Mutating a minibinder against a bacterial nucleotidyltransferase domain-containing protein

The target is a bacterial nucleotidyltransferase domain-containing protein, with this sequence: MNIDELKKRLQPVFKKHNIEKVILFGSFARGEASRRSDIDLILVQNTKLRFLDRYDDVLPSFSRALPEWDVDLLIYTPAELKKISNRHFIRQALKEGKVLYESQ

The starting design is a 91-residue minibinder: MSAEELARRVGRLALRAIRAALRDDEDALRRAAKELARAYRELRSLDDVDPRILLFADLFFSILRIENLRRYLKEHPRAQRWLIRLAERLQ

Co-folded model of the target and the binder:
Amino acid sequence: MNIDELKKRLQPVFKKHNIEKVILFGSFARGEASRRSDIDLILVQNTKLRFLDRYDDVLPSFSRALPEWDVDLLIYTPAELKKISNRHFIRQALKEGKVLYESQ
Amino acid sequence: MSAEELARRVGRLALRAIRAALRDDEDALRRAAKELARAYRELRSLDDVDPRILLFADLFFSILRIENLRRYLKEHPRAQRWLIRLAERLQ
Repeated sequence: MNIDELKKRLQPVFKKHNIEKVILFGSFARGEASRRSDIDLILVQNTKLRFLDRYDDVLPSFSRALPEWDVDLLIYTPAELKKISNRHFIRQALKEGKVLYESQ
Repeated sequence: MSAEELARRVGRLALRAIRAALRDDEDALRRAAKELARAYRELRSLDDVDPRILLFADLFFSILRIENLRRYLKEHPRAQRWLIRLAERLQ
């Protein structure tokens, strides 16, 4: 699994679930992933869904697109991400991450 | 305590808290959530912690503050299973 293949598999998921930005982080973003590595994603979802409702919304689509991988998801709304963007570890994850997708 | 040991502790405490919430054990939930908050604060005080560890510790810290957590978890069985697996992989 490389980054281009990952982007291709996930394109239908991003559109279906109103995802406006996706940041890959962790070992995949650093080029250090093995076959057993998790895929770590920050999703910026434009939604009014409550916290766990977002996971129930997206998880079936991720399971279908990436059945062979464990996917670790952090789902924020744009407002939530803006609010926490000053935290050091958030800034570092965003700096080290790779943008897989960004809508207009 | 190292960042990796604290991360494993967060995972164990998250599982303990989720299980306590599901069995309606408010005292056990409160104790586990308090200990997880301490572990999270300790993680945040360390230098050069892998941001992945802090992001998932922050996730569990946020989830355990949800009002009526038992009801919310029971209404979201897929998310509940996913959270349990995430916590298991962290520990």

Everything said here about structure and binding comes from computer predictions, not measurements.

What does Leu55Phe do in the binder's third helix? Predicted affinity is much lower than for the starting design. Leucine rests against target Phe25, Leu74 and Phe89. Phenylalanine keeps Leu74 and Phe89 and reaches Ile42, Tyr76, Ile90 and Ala93, but leaves Phe25, as does binder Phe56. The larger ring may disturb the fit despite touching more of the target.

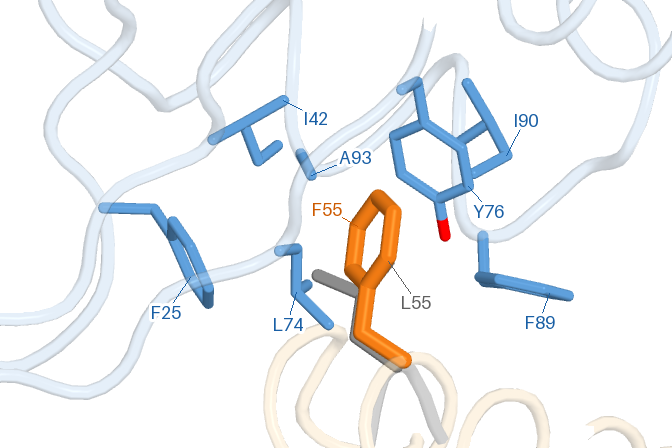
Leu55Phe near target Phe25, Leu74 and Phe89, with the old side chain gray, the new one orange and target residues blue. Throughout, dashed lines are the polar contacts of just the one model drawn; a bond that most other predictions lack is treated as absent in the text.

How does Arg52Ile, in the same helix, fare? Predicted binding is reduced. Isoleucine still touches target Phe25 and Asp40, but cannot replace arginine's salt bridges to Asp38, Asp40 and Asp72. This acidic cluster appears to favor a positive partner. The starting design remains the incumbent, the best so far.

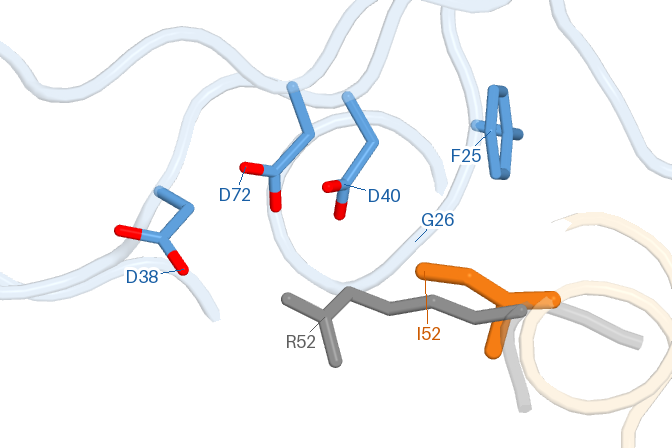
Arg52Ile beside target Phe25, Asp38, Asp40 and Asp72.

What happens with Arg85Lys in the fifth helix? Predicted affinity is higher, and this mutant becomes the incumbent. The arginine has no lasting contact with the target, whereas lysine forms a salt bridge with target Asp70. Both are positive, so the gain probably comes from where the charge is placed.

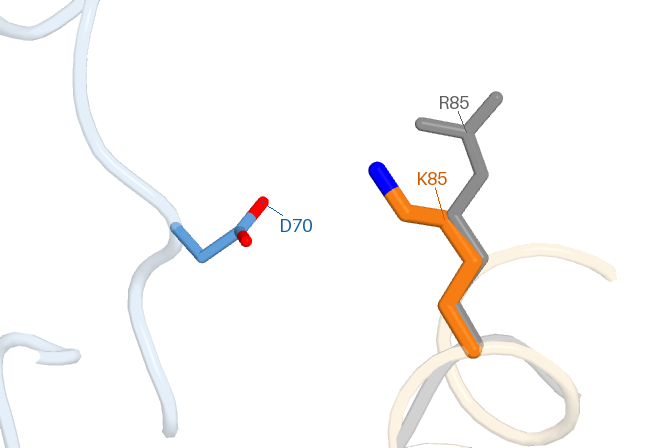
Arg85Lys with target Asp70.

What comes of Tyr40Phe/Ile66Leu, in the second helix and a loop? Predicted binding is greatly reduced, and the mutant cannot be placed reliably on the target. In the incumbent, Tyr40 only grazes target Arg87 and Phe89, and Ile66 grazes target Phe51. Such light contacts do not explain the result, and neither mutation can be singled out.

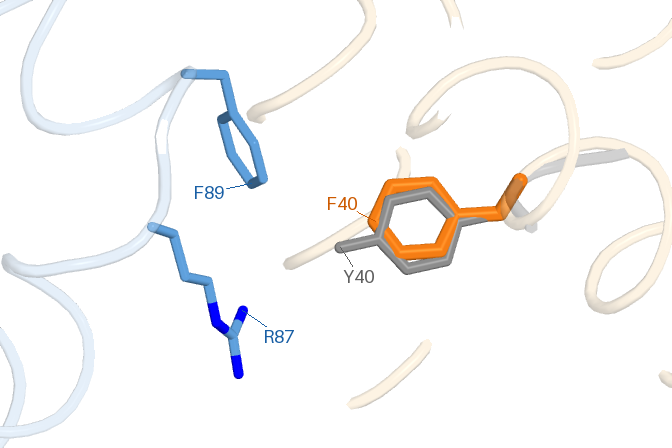
Tyr40Phe near target Arg87 and Phe89, with the mutant overlaid on the incumbent's pose.

And Tyr40Ile/Arg44Glu, both in the second helix? Predicted binding is essentially unchanged, so the incumbent stays. Arg44 touches target Phe89 but lies near the like charge of target Arg87. Glutamate forms a salt bridge with Arg87 and gives up Phe89, while Ile40 only brushes Arg87. The gains and losses may cancel.

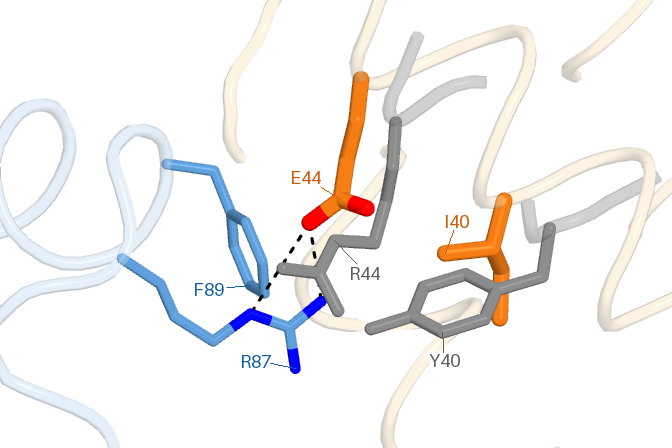
Tyr40Ile/Arg44Glu beside target Arg87 and Phe89.

What is the effect of Asp58Gly/Arg78Lys, in the third and fifth helices? The mutant has far lower predicted affinity. Glycine loses the aspartate's salt bridge to target Arg87 and its contact with Phe89, and may also loosen the helix. Lys78 keeps target Pro60 but loses Leu59. Binder Tyr72 also loses its hydrogen bonds to the target backbone, so several causes are possible.

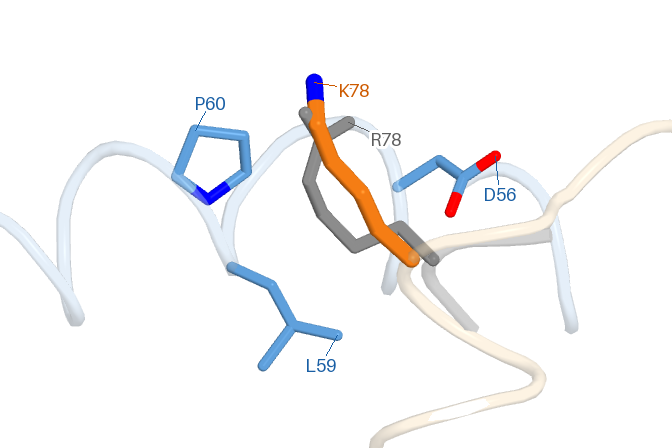
Arg78Lys near target Asp56, Leu59 and Pro60.

How does Arg44Glu/Phe56Tyr compare with the incumbent? Predicted affinity is lower. Glu44 again pairs with target Arg87. In the third helix, Phe56 lies against target Phe25, Asp72 and Leu74; tyrosine adds a hydrogen bond to Asp40 but loses Phe25. Since Arg44Glu was tolerated alongside Tyr40Ile, the tyrosine is the likelier cause, though it is not tested alone.

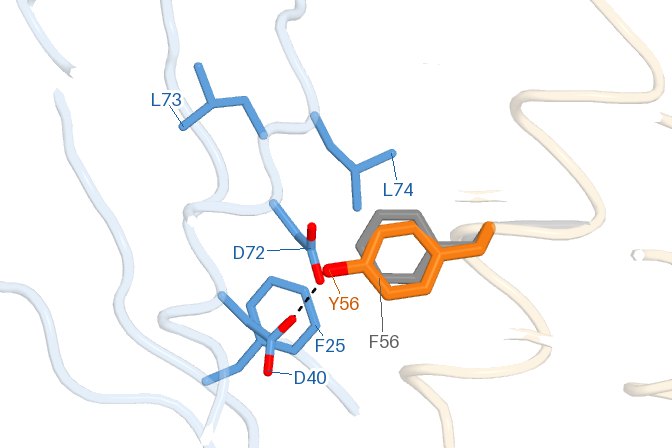
Phe56Tyr among target Phe25, Asp40, Asp72 and Leu74.

What follows from Arg89Ser in the fifth helix? Predicted binding is sharply reduced. Arginine lies along target Asp38 and Asp70 and forms salt bridges with Asp38 and Asp72. Short, neutral serine makes no persistent contact, and nearby binder Leu86 loses Asp72 as well. Both reach and positive charge seem to matter here.

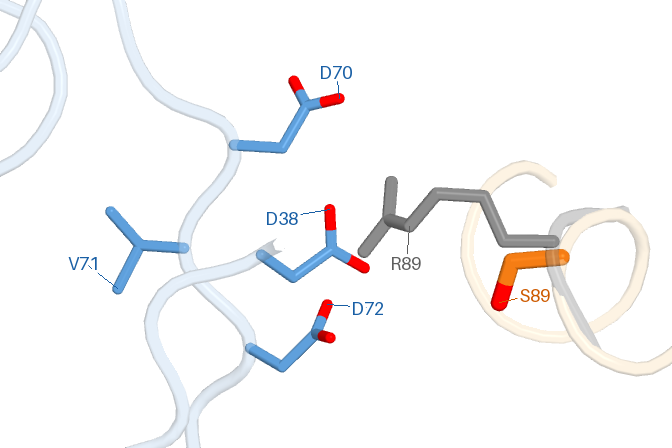
Arg89Ser facing target Asp38, Asp70 and Asp72.

Where does Arg52Val/Tyr72Ile leave the design? Its predicted affinity is lower than the incumbent's. Valine keeps only target Phe25, losing the salt bridges just as isoleucine did. In the fourth helix, Ile72 still touches target Leu52 but lacks tyrosine's contact with Arg50 and its hydrogen bonds to the backbone of Phe51 and Leu52. The lost charge at 52 could be explanation enough.

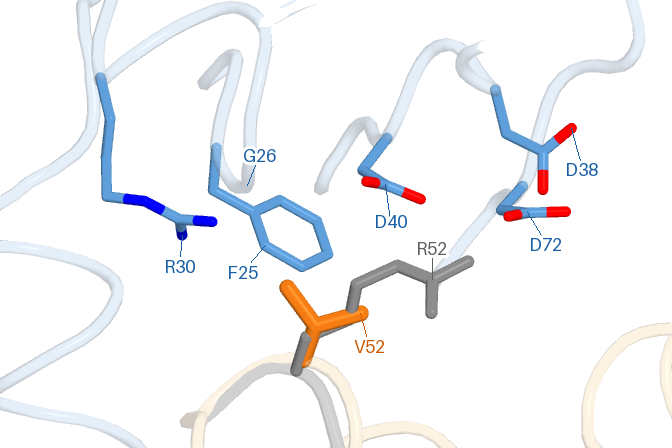
Arg52Val beside target Phe25, Asp38, Asp40 and Asp72.

What about His76Arg/Arg89Tyr? Predicted binding is strongly reduced, with no trustworthy placement on the target. In the incumbent, the loop residue His76 touches target Leu52, Asp53 and Asp56 and hydrogen bonds to Asp53. Tyrosine at 89 removes a charge facing the aspartates, as serine did, which may account for the drop, but Arg76 could contribute too.

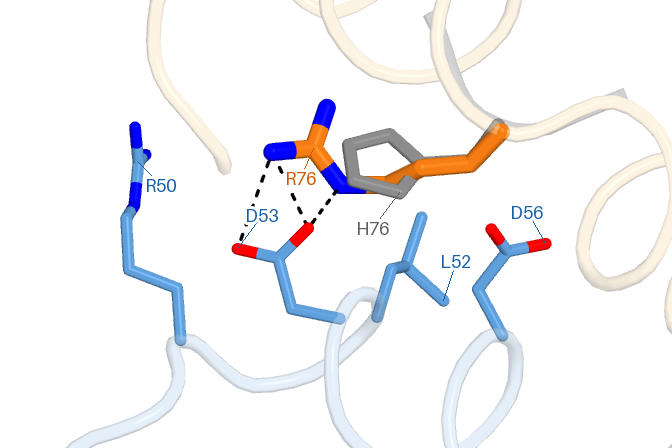
His76Arg near target Leu52, Asp53 and Asp56.

How does the third helix respond to Asp58Met/Leu59Gln? Predicted affinity is much lower. Methionine touches target Ile84 and Phe89 but cannot form the salt bridge to Arg87. Leu59 sits against target Phe51 and Leu74; glutamine leaves Leu74, touches Tyr76 and hydrogen bonds to Tyr55. Binder Leu55 and Phe56 both lose target Phe25. The missing charge, the polar group in a hydrophobic patch, or both may be responsible.

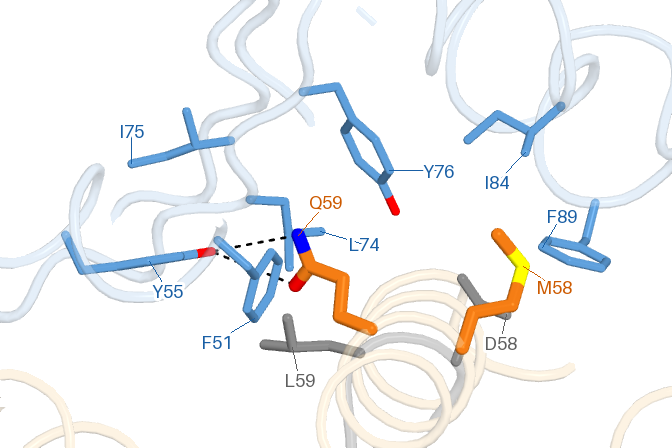
Asp58Met/Leu59Gln among target Phe51, Tyr55, Leu74, Ile84 and Phe89.

What does Tyr72Gln/Arg78Glu do in the fourth and fifth helices? Predicted binding is improved, and both mutations pass into the new incumbent. Gln72 gives up tyrosine's hydrogen bonds and only skims target Arg50 and Leu52, while binder Ile66 comes into contact with Leu52. Glu78 keeps target Pro60 and trades Leu59 for Asp56, with which it makes a backbone hydrogen bond. An acid beside an acid is no obvious advantage, so a small shift in fit may be behind the gain. Neither mutation can be credited alone.

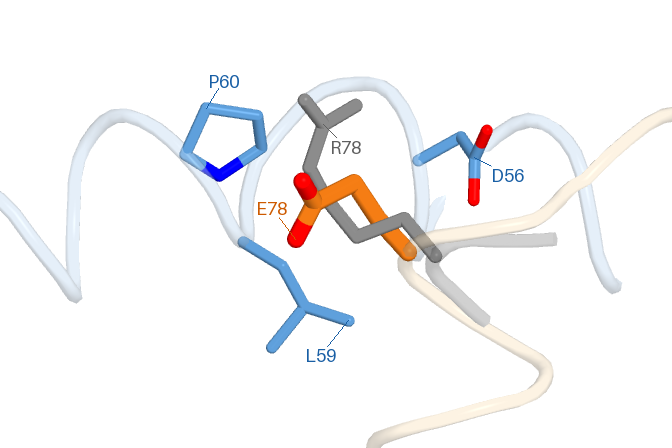
Arg78Glu near target Asp56, Leu59 and Pro60.

What changes with Leu55Ile? Predicted affinity is lower. Isoleucine keeps leucine's contacts with target Phe25, Leu74 and Phe89 and adds Ile90, so the contacts do not explain the loss. Together with the phenylalanine mutant, it suggests that this site is particular about shape.

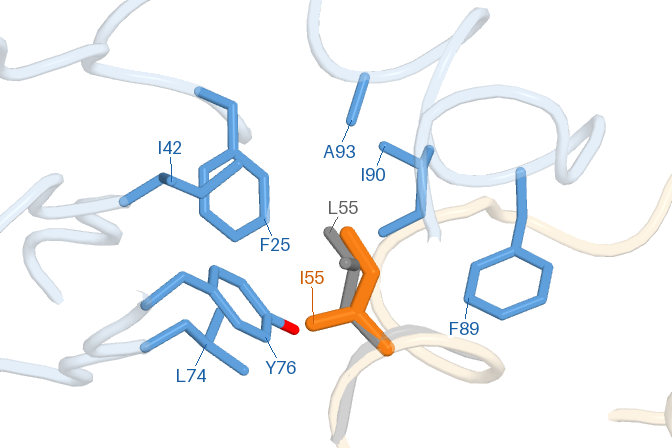
Leu55Ile among target Phe25, Leu74, Phe89 and Ile90.

And the same exchange one turn along, Leu59Ile? Here predicted affinity is far lower. Isoleucine retains target Leu74 but loses Phe51, and binder Arg44, Pro51 and Phe56 lose contacts too. Branching close to the backbone may alter how the whole third helix sits on the target.

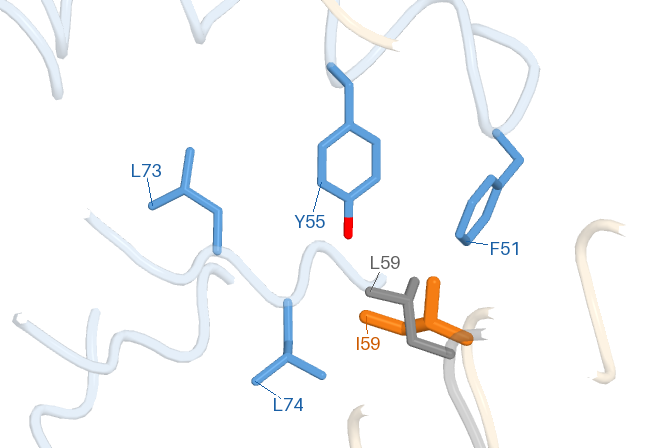
Leu59Ile beside target Phe51 and Leu74.

What results from Leu54Phe/Phe56Asn, also in the third helix? Predicted binding is greatly reduced. Phe54 touches target Phe89 just as leucine does. The small, polar Asn56 loses target Phe25 and hardly reaches Asp72 or Leu74. Losing the ring at 56 is the more evident explanation, although the two mutations are not separated.

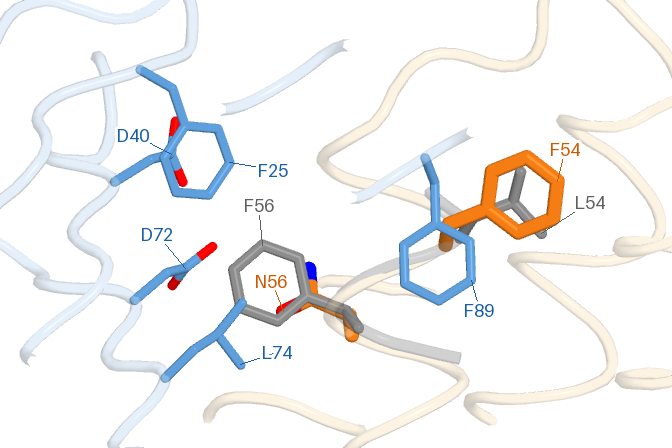
Leu54Phe/Phe56Asn near target Phe25, Asp72, Leu74 and Phe89.

What does Asp58Ser do on its own? The predicted affinity is much lower. Serine still touches target Phe89, but the salt bridge to Arg87 is gone, and a new hydrogen bond from binder Tyr40 to Arg87 does not make up for it. This points to the negative charge, which the glycine and methionine mutants also lack.

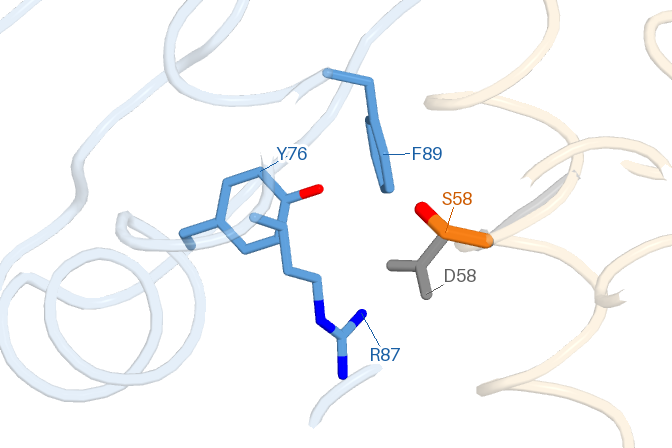
Asp58Ser beside target Arg87 and Phe89.

How does His76Ser fare in the loop before the fifth helix? Predicted binding is about the same, and the incumbent is kept. Serine preserves histidine's hydrogen bond to target Asp53 and its contacts with Leu52 and Asp56. Binder Gln72 also gains a hydrogen bond to the backbone of Leu52. The histidine ring seems dispensable when a small polar group takes over.

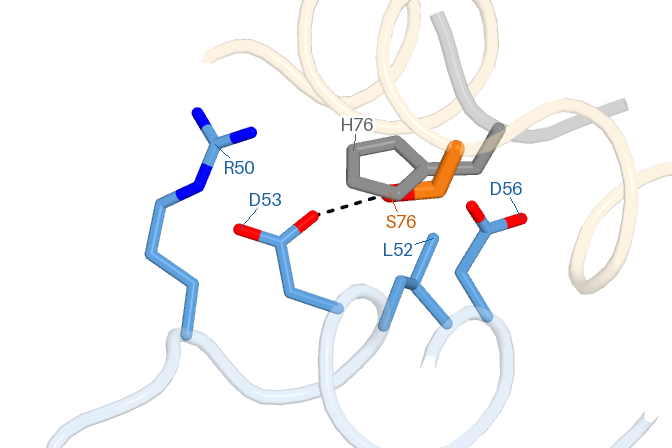
His76Ser near target Leu52, Asp53 and Asp56.

What is the outcome of Leu59Phe/Glu78Ala? Predicted binding is reduced. Phe59 keeps target Phe51 and Leu74 and adds Tyr55. Ala78 loses Pro60 and the backbone hydrogen bond to Asp56, and binder Ile66 leaves target Leu52. A new salt bridge from binder Glu75 to target Arg50 is not enough to compensate. Either a poorer fit at 59 or the losses at 78 could be the cause.

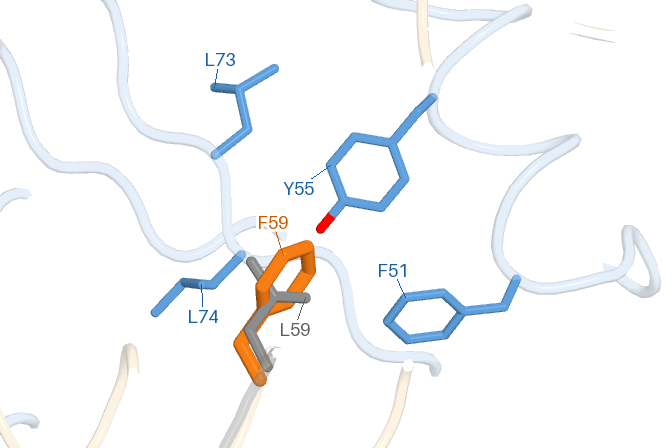
Leu59Phe among target Phe51, Tyr55 and Leu74.

What happens with Asp58Ser/Ala79Gly? Predicted affinity is far lower. Ser58 again lacks the salt bridge to target Arg87. In the fifth helix, Gly79 keeps alanine's backbone hydrogen bond to target Asp56, though neighboring Glu78 loses Pro60. Asp58Ser alone already causes a large drop, so this mutant says little about the glycine.

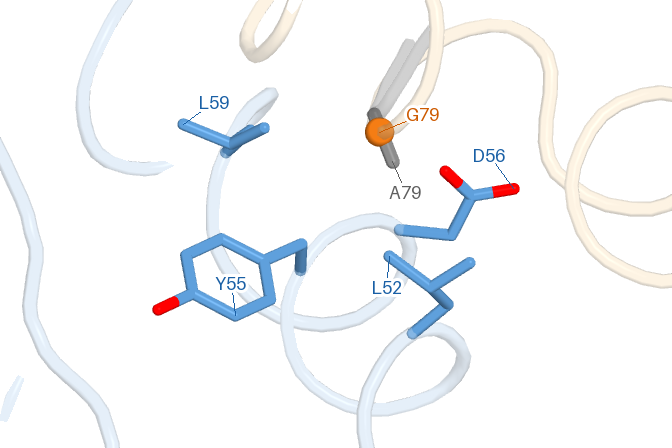
Ala79Gly near target Leu52, Tyr55, Asp56 and Leu59.

The best design overall is Tyr72Gln/Arg78Glu/Arg85Lys, with a confidently modelled interface and much higher predicted affinity than the starting design: MSAEELARRVGRLALRAIRAALRDDEDALRRAAKELARAYRELRSLDDVDPRILLFADLFFSILRIENLRRQLKEHPEAQRWLIKLAERLQ

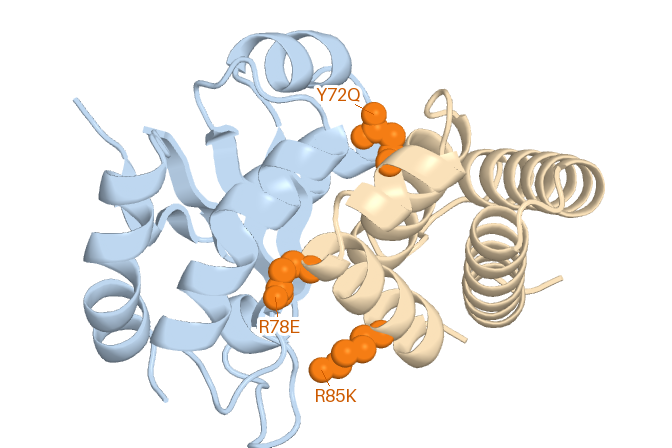
The final complex, with the target pale blue, the binder pale orange and the side chains that differ from the start as orange spheres.

Against this target, the predictions favor a closely fitted hydrophobic center with matched charges around it. The binder's third helix supplies the center, placing Leu55, Phe56 and Leu59 on the surface formed by target Phe25, Phe51, Leu74 and Phe89. Leucine is preferred at 55 and 59, where even isoleucine lowers predicted affinity. Phenylalanine appears best at 56, though that evidence comes only from double mutants.

The target's acidic cluster of Asp38, Asp40, Asp70 and Asp72 favors long, positive side chains: arginine at binder positions 52 and 89, and lysine at 85. Target Arg87 favors aspartate at 58. Near target Asp53, position 76 accepts either histidine or serine, both able to hydrogen bond, and Gln72 with Glu78 is favored as a pair. Binder Trp82 lies against target Tyr55, Leu59 and Leu73, but is never mutated, so its importance is untested.

The changes to avoid, according to these predictions, are removing the charge at 52, 58 or 89 and making the central residues bulkier, more polar or differently branched. An added contact is a poor guide by itself, since several mutants gain one and still have lower predicted affinity.